Refining a nanobody against the regulatory protein RecX

Target, RecX from Actinomycetota: MLTHLKARGVEDQVANATIFRLQEAGLVNDLEFAKAWTESRHNHKKISKRVIATELRQKGVEQEQILEALETIDDGAEYQSAFSLAMKKYATMSRLESDVQIRRIQSLLQRKGFAFPVITQVIRDLGIGTEFND

Starting nanobody: EVQLVESGGGLVQPGGSLRLSCAASGRIPDSGAMGWFRQAPGKGRELVASIKLIIDETYYPDSVEGRFTISRDNAKRMVYLQMNSLRAEDTAVYYCAAKTEDVGGELITYWGQGTQVTVSS

A model of the two together, with the target as the first chain:
């Protein structure tokens, strides 16, 4: 049902409004609404789980249903988005000390809404601070 | 704990080639770096190649650039050093090294036992 609406390209505001109207009309239950909202926000806007949770809470969804809906986000996709952003930033900082590189990447990913576990894993995977000092 | 075992060393004539292998056992971090060092008699250990495991970023000092190539095989948990155009000055014990976090999050360098490479006429 809701998948058809999100296939309409760059009309995310229309898809989001339609999802909300279906929930208001009682055509979907709160869990179905939360899952559809989560998928729309993440796939189209690359919005982090934390921000989506805040949005769902503001729309009156109970915490347990929010948590279940957030489990539908492909953790691999969220990681790859964060890694891609961090890799681009890392490439511009070849002359900086490792602690500066880490702080700047952390700040970037925090501004994008990624959670600390994702940020920590991305920094570990870039290998910042694992240089062999000769 | 990580254990590193080198192989592939030996005697080779100048201009020849050798391929060193480093097998890692135990929990091998996918997010650290690995490298090759060498130590000639009476000299300190010298880095000759390194690679960051996830991003494949490599480094070589000028003394070996263009002649040595570090690579890895993720499926076999192996790191290699291809050494071409070998010179007498390349004679040394070659050590595999891995730099990664331990259980407590501290960066630790693990060393192999070394393999002898001798370049002689």
């Amino acid at each position: 049902m809701l998948t058809h609406l999100k296939a309409r390209g760059v009309e995310d505001q229309v898809a989001n409004a339609t999802i909300f109207r279906l929930q208001e009309a009682g055509l979907v239950n709160d869990l179905e609404f939360a899952k559809a909202w989560t998928e729309s926000r993440h796939n189209h806007k690359k919005i982090s789980k934390r921000v989506i949770a805040t949005e769902l809470r503001q729309k009156g969804v109970e915490q347990e249903q929010i948590l279940e809906a957030l489990e539908t986000i492909d953790d691999g996709a969220e990681y790859q988005s964060a890694f891609s952003l961090a890799m681009k930033k890392y490439a511009t900082m070849s002359r900086l000390e490792s602690d500066v590189q880490i702080r700047r990447i952390q700040s970037l990913l925090q501004r994008k809404g990624f959670a600390f576990p994702v940020i920590t894993q991305v920094i570990r995977d870039l290998g910042i601070g694992t240089e062999f000092n000769d | 704990e990580v254990q590193l075992v080198e192989s592939g060393g030996g005697l080779v004539q100048p201009g020849g080639s050798l391929r060193l292998s480093c097998a890692a056992s135990g929990r091998i971090p996918d997010s650290g770096a690995m490298g090759w060092f060498r130590q000639a008699p009476g000299k300190g250990r010298e880095l000759v190649a390194s690679i960051k495991l996830i991003i494949d970023e490599t480094y070589y000092p000028d003394s070996v650039e263009g002649r040595f190539t570090i690579s890895r095989d993720n499926a076999k948990r192996m790191v290699y050093l291809q050494m071409n155009s070998l010179r007498a000055e390349d004679t040394a014990v070659y050590y595999c090294a891995a730099k990664t976090e331990d259980v407590g999050g501290e960066l630790i360098t693990y060393w192999g036992q070394g393999t002898q490479v001798t370049v002689s006429s």

The site on RecX combines a helical surface, including M87, Y90 and R124 to L126, with a loop running onward from G127 through T130, E131 and F132. The binder meets it with all three CDRs and with framework residues F37 and L47, which rest against target F132. Numbering is sequential along each chain and follows no antibody scheme. All structures and binding outcomes here are computed rather than measured.

Each variant is built on the current lead, the best design so far, which at first is the starting nanobody.

We begin with M34F/K52Y. Binder M34 in CDR1 grazes target F132, while K52 in CDR2 hydrogen-bonds to target Y90, lies against G127 and forms a salt bridge with E131. With these substitutions, the predicted association deteriorates sharply, and no reliable pose emerges. Tyrosine may be a poor replacement for a flexible, charged lysine, although the bulkier residue 34 could also contribute.

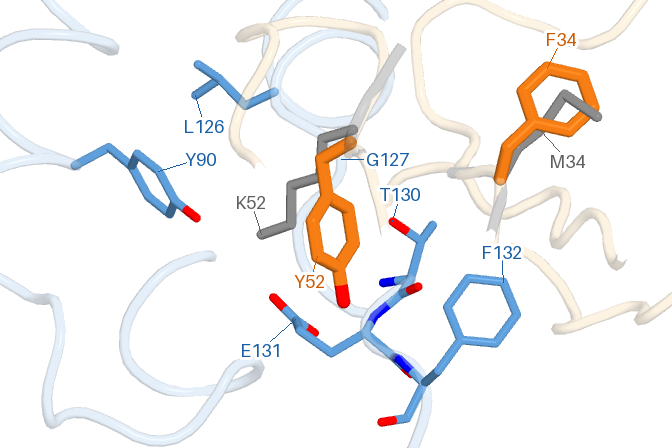
K52Y/M34F laid onto the earlier pose near target Y90, E131 and F132, with old side chains in gray, new ones in orange and target residues in blue. The close-ups each come from a single predicted structure, whose polar contacts are dashed; the text counts only contacts that most of the models share.

In A33F/G35L/E101I, binder A33 starts against target T130, G35 brushes target F132, and E101 in CDR3 pairs with target R124. Under these changes, computed affinity moves far downward, and the binder cannot be placed with confidence. Two small CDR1 residues grow considerably, which plausibly crowds the target loop, and the salt bridge is forfeited too.

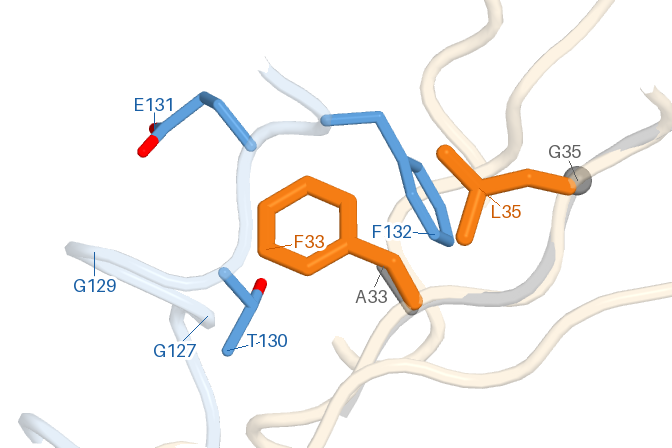
A33F/G35L laid onto the earlier pose beside target T130, E131 and F132.

G32A/E101F alters binder G32, at the edge of target T130, and E101, the partner of target R124. As a result, predicted affinity is gained, and this variant becomes the current lead. Binder A32 remains peripheral, but F101 lies on target G127 and T130. The backbone of binder S31 gains a hydrogen bond to target T130. Binder K52 trades its polar links to target Y90 and E131 for packing against Y90 and a bond to the G127 backbone. Covering the loop with a ring may be worth more than the exposed salt bridges, though A32 could help by stiffening CDR1.

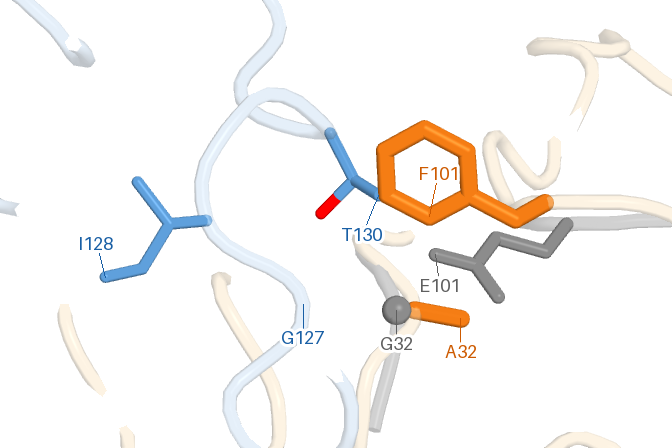
G32A/E101F near target G127, I128 and T130, with the old binder laid onto the new pose.

Consider I55S/K99T/F101M. Binder I55 contacts target Y90 and A91, and F101 covers target G127 and T130. Binder K99 lies along target T130 and F132 and hydrogen-bonds to the E131 backbone. This variant is predicted to underperform the current lead by a wide margin and yields no dependable complex. Threonine is probably too short to do the lysine's work, and serine gives up hydrophobic surface, but the effects cannot be separated.

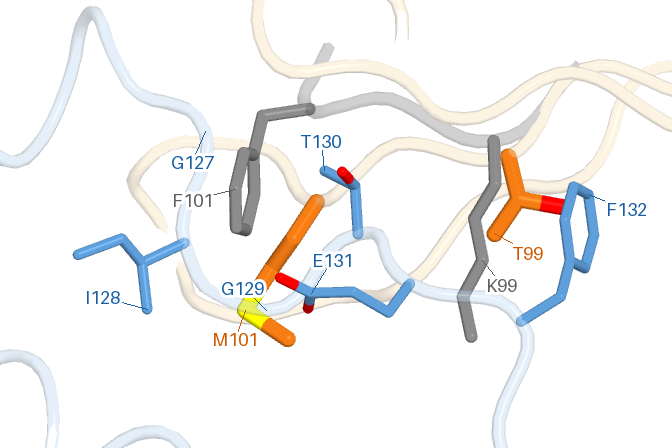
K99T/F101M laid onto the earlier pose along target G127 to F132.

S50T/K52F concerns CDR2. Binder S50 lightly touches target F132, while K52 now rests on target Y90 and hydrogen-bonds to T130 and the backbone of L126 and G127. Once the pair is introduced, the nanobody becomes a much weaker binder in the prediction, with no trustworthy pose. Both aromatic replacements at 52 have accompanied steep declines, suggesting that the loop needs the lysine's slender shape and hydrogen-donating tip.

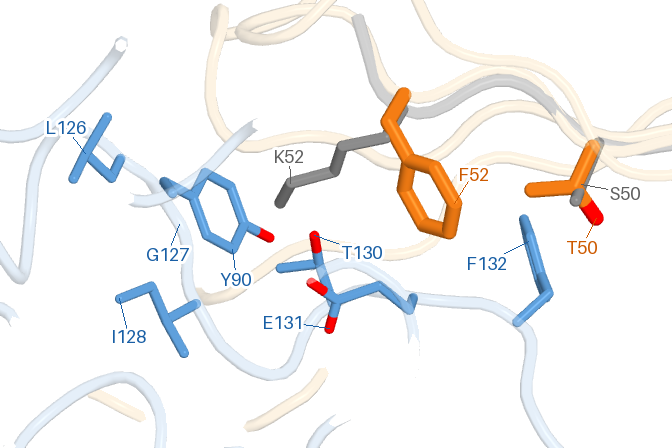
S50T/K52F laid onto the earlier pose near target Y90, L126, G127, T130 and F132.

Before S31N/A33S/T100L, binder S31 bonds through its backbone to target T130, A33 sits against target T130 and F132, and T100 only skims target T130. With these substitutions, the modelled association improves, and all three are carried forward. Binder N31 keeps the backbone bond, adds hydrogen bonds to the backbone of target R124 and D125, and nestles against D125 to G127. Binder S33 bonds to both the backbone and side chain of target T130, while L100 stays marginal. Binder Y59 also reaches target R95, and F101 reaches target I128. Small polar side chains satisfying exposed backbone groups offer the likeliest explanation.

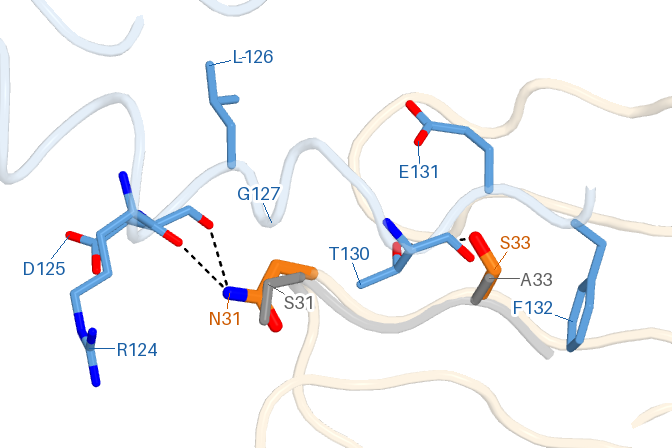
S31N/A33S beside target R124 to G127, T130 and F132.

S33I/F101V replaces the binder serine bonded to target T130 and the ring spanning target G127, I128 and T130. Under this pair, predicted affinity drops steeply, leaving the bound arrangement uncertain. Isoleucine brings bulk without a hydroxyl, and valine probably cannot cover as much of the loop as phenylalanine.

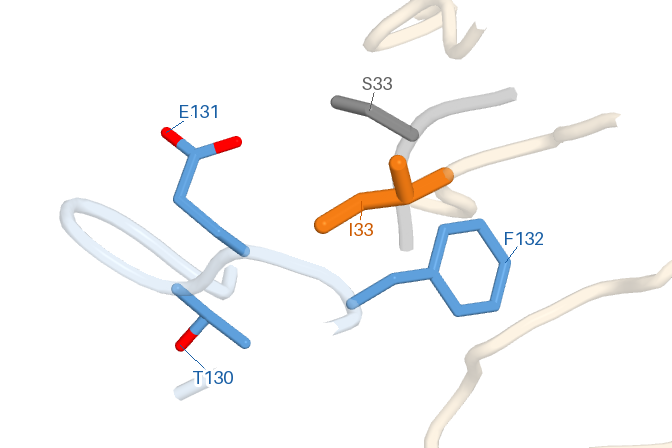
S33I beside target T130, E131 and F132.

G35D/T109A changes two binder residues that each make only glancing contact with target F132. As a result, much of the computed affinity is lost, and no convincing pose is found. Aspartate may bury a charge beside the target's aromatic ring, though a contribution from T109A cannot be excluded.

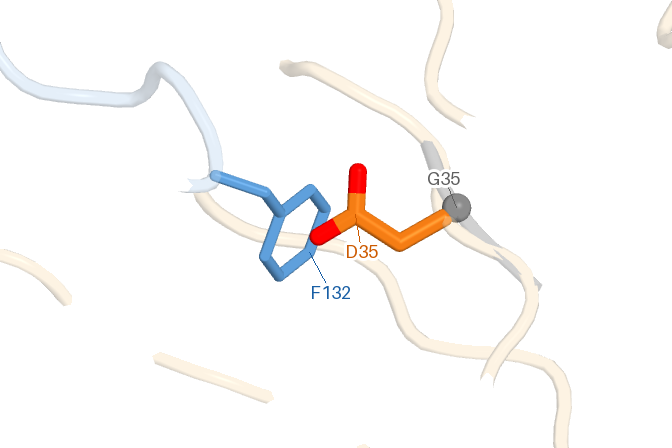
G35D laid onto the earlier pose next to target F132.

In S33T/G35M/E57Q, binder S33 starts bonded to target T130, G35 borders target F132, and E57 touches and hydrogen-bonds to target S94. The variant falls far short of the current lead in predicted binding and has no reliable structure with the target. Threonine and glutamine are fairly conservative replacements, so crowding by methionine at 35 is the main suspect, although even an extra methyl at 33 might not fit.

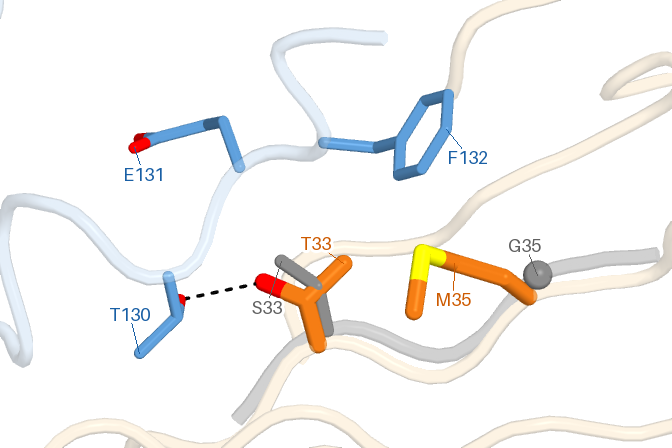
S33T/G35M near target T130, E131 and F132.

A32G/E57D/F101L trims three binder residues: A32 at the fringe of target T130, E57 on target S94, and F101 over the target loop. Once these are introduced, the nanobody is predicted to be neither appreciably tighter nor weaker, and the current lead stays. Binder D57 keeps the bond to target S94, and L101 retains target G127 and T130 but not I128. Binder S33 loses its packing against target T130. Leucine apparently supplies much of what the ring offers.

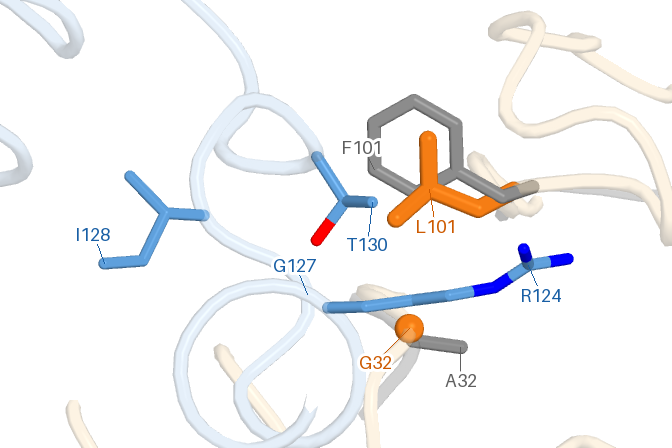
A32G/F101L near target R124, G127, I128 and T130.

G35S/I55R/L107Y involves binder G35 beside target F132, I55 on target Y90 and A91, and L107, in CDR3, on target T130. With these changes, the computed association deteriorates severely, and the pose is unresolved. Each residue grows, and arginine brings charge to a hydrophobic patch, so any of them could be responsible.

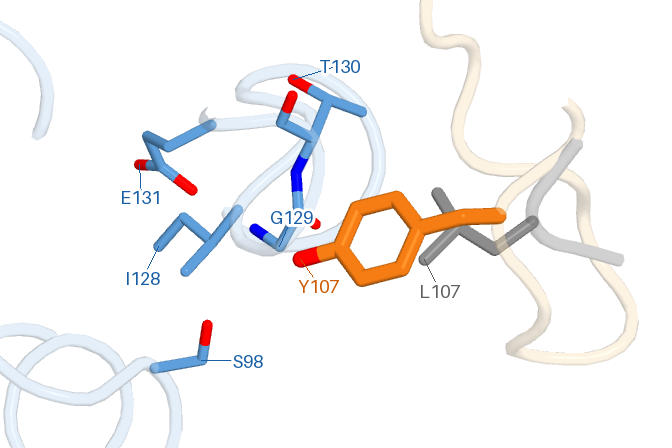
L107Y laid onto the earlier pose near target S98 and I128 to E131.

N31S/F101E restores two starting residues, where binder N31 bonds to the backbone of target R124 and D125 and F101 covers the target loop. Under this reversal, predicted affinity moves downward. Binder S31 keeps only its backbone bond to target T130, E101 regains the salt bridge with target R124, and S50 loses its packing on target F132. The ion pair seems not to repay the lost hydrogen bonds and packing.

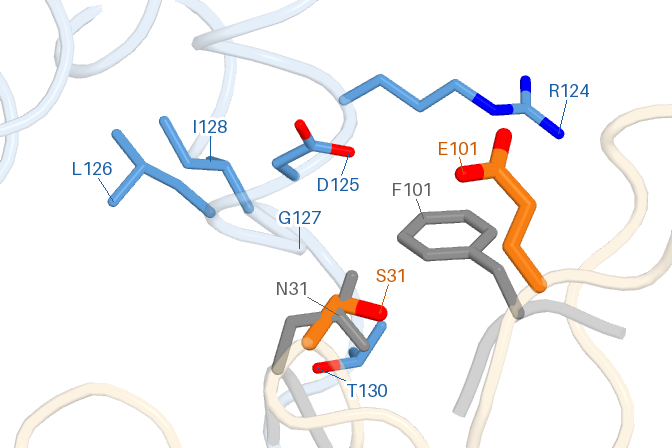
N31S/F101E beside target R124 to I128 and T130.

In I55L/V103A/G105Y, binder I55 begins against target Y90 and A91, whereas V103 and G105 in CDR3 have no persistent target contact. As a result of these substitutions, modelled affinity is gained, making this the current lead. Binder L55 keeps the old contacts and adds target M87, which binder I54 now touches too. Binder Y105 leans on target R124, and A103 remains free. Both a better fit on the hydrophobic helix face and a ring against the arginine may contribute.

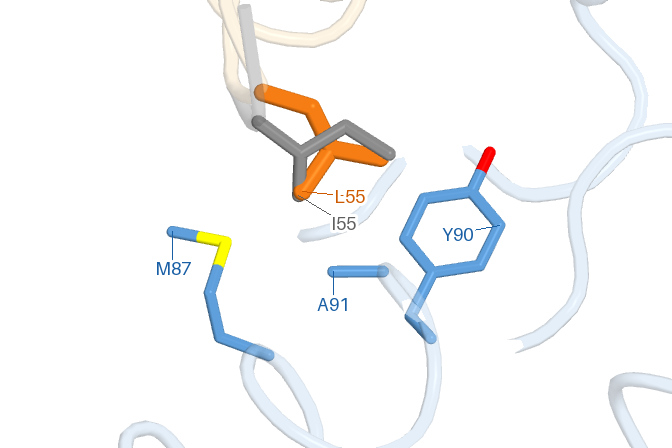
I55L against target M87, Y90 and A91.

G35D/Y59H/L107Y alters binder G35 near target F132, Y59 on target R95, and L107 on target T130. This variant is predicted to underperform the current lead badly, with no credible pose. G35D and L107Y have each appeared in an earlier steep decline, consistent with limited room around the target loop, though neither is tested alone.

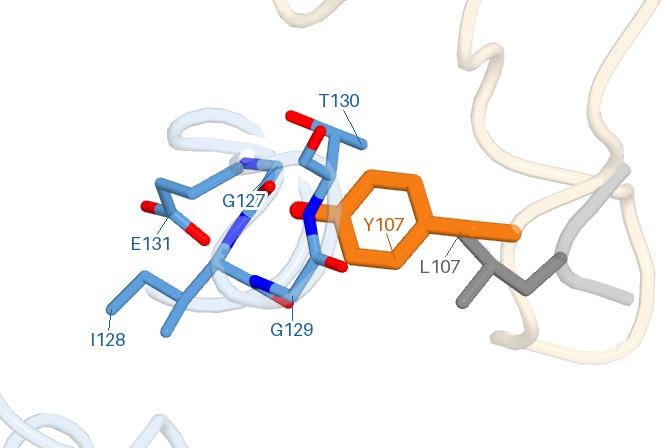
L107Y laid onto the earlier pose along target G127 to E131.

G104Y/E106R changes two binder CDR3 residues that have no lasting contact with RecX. Once they are introduced, predicted binding is about as tight as before, and the current lead is kept. Neither new side chain engages the target, which probably explains why added bulk and a reversed charge matter so little.

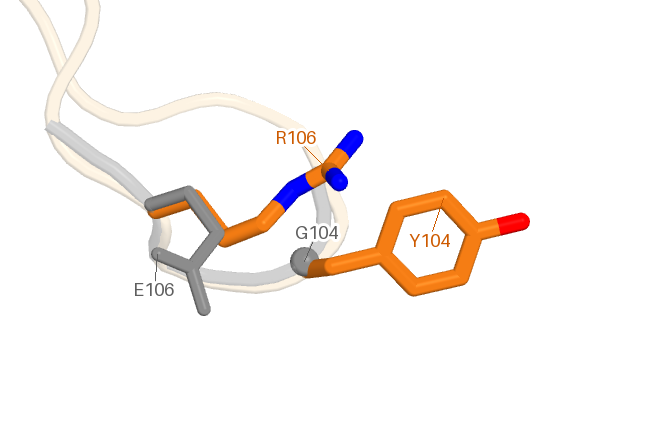
G104Y/E106R, with no target residue close enough to be drawn.

In M34I/E57S, binder M34 barely reaches target F132, and E57 hydrogen-bonds to target S94. With this pair, the predicted association improves, and both substitutions join the current lead. Binder I34 is still marginal, and S57 has no steady partner on the target. The contacts do not explain the gain, but they suggest that the bond to target S94 is dispensable.

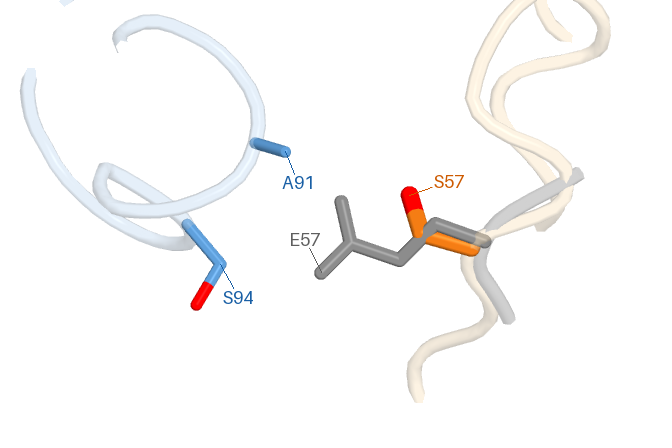
E57S near target A91 and S94.

N31S/Y105G removes the binder amide bonded to the backbone of target R124 and D125, along with the ring resting on R124. Under these substitutions, computed affinity moves downward. Binder S31 retains only its backbone bond to target T130, and G105 scarcely meets target R124. Binder I54 gains target F83, but binder S33, L55 and Y59 lose packing on target T130, M87 and R95, respectively. Both variants containing N31S decline, which supports a role for the asparagine without isolating it.

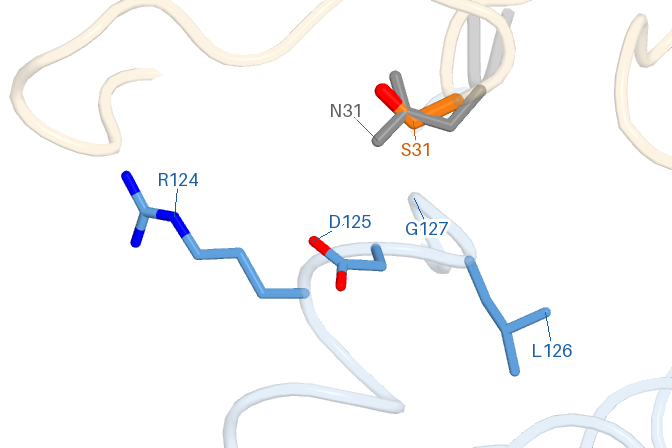
N31S beside target R124, D125, L126 and G127.

The best design overall carries S31N/G32A/A33S/M34I/I55L/E57S/T100L/E101F/V103A/G105Y. It has a confidently modelled interface and is predicted to bind far better than the starting nanobody.

Final sequence: EVQLVESGGGLVQPGGSLRLSCAASGRIPDNASIGWFRQAPGKGRELVASIKLILDSTYYPDSVEGRFTISRDNAKRMVYLQMNSLRAEDTAVYYCAAKLFDAGYELITYWGQGTQVTVSS

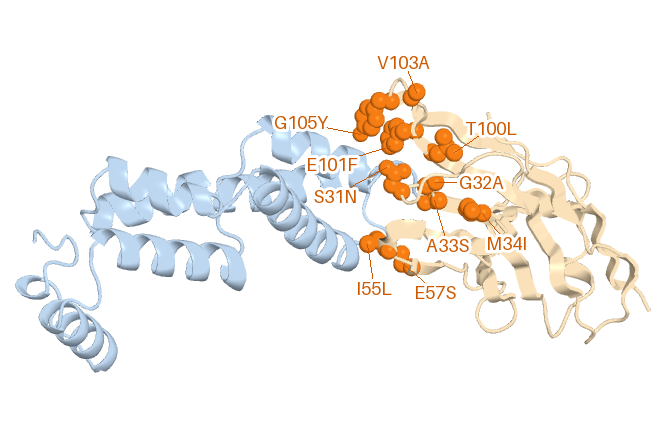
The whole final complex, with the target in pale blue, the binder in pale orange and side chains that differ from the start as orange spheres.

Against RecX, the predictions favor a binder that grips the target stretch from R124 to F132 with hydrogen bonds and close packing. On the binder, that means asparagine at 31, serine at 33 and lysines at 52 and 99, all bonding to the target backbone. Hydrophobic side chains complete the fit: phenylalanine or perhaps leucine at 101, L107 on target T130, and binder F37, L47 and A97, joined by S50, around target F132. On the helices, the favored design places binder I54 on target L126, L55 on target M87, Y90 and A91, and Y105 on target R124.

The predictions disfavor variants that put any of the tested side chains at binder position 35, a branched or bulky residue at 33, an aromatic ring at 52 or 107, a polar or charged residue at 55, or threonine at 99. Because the substitutions come in groups, these are inferences about individual positions. Taken together, they favor leaving room for the target loop and satisfying its backbone over preserving exposed salt bridges.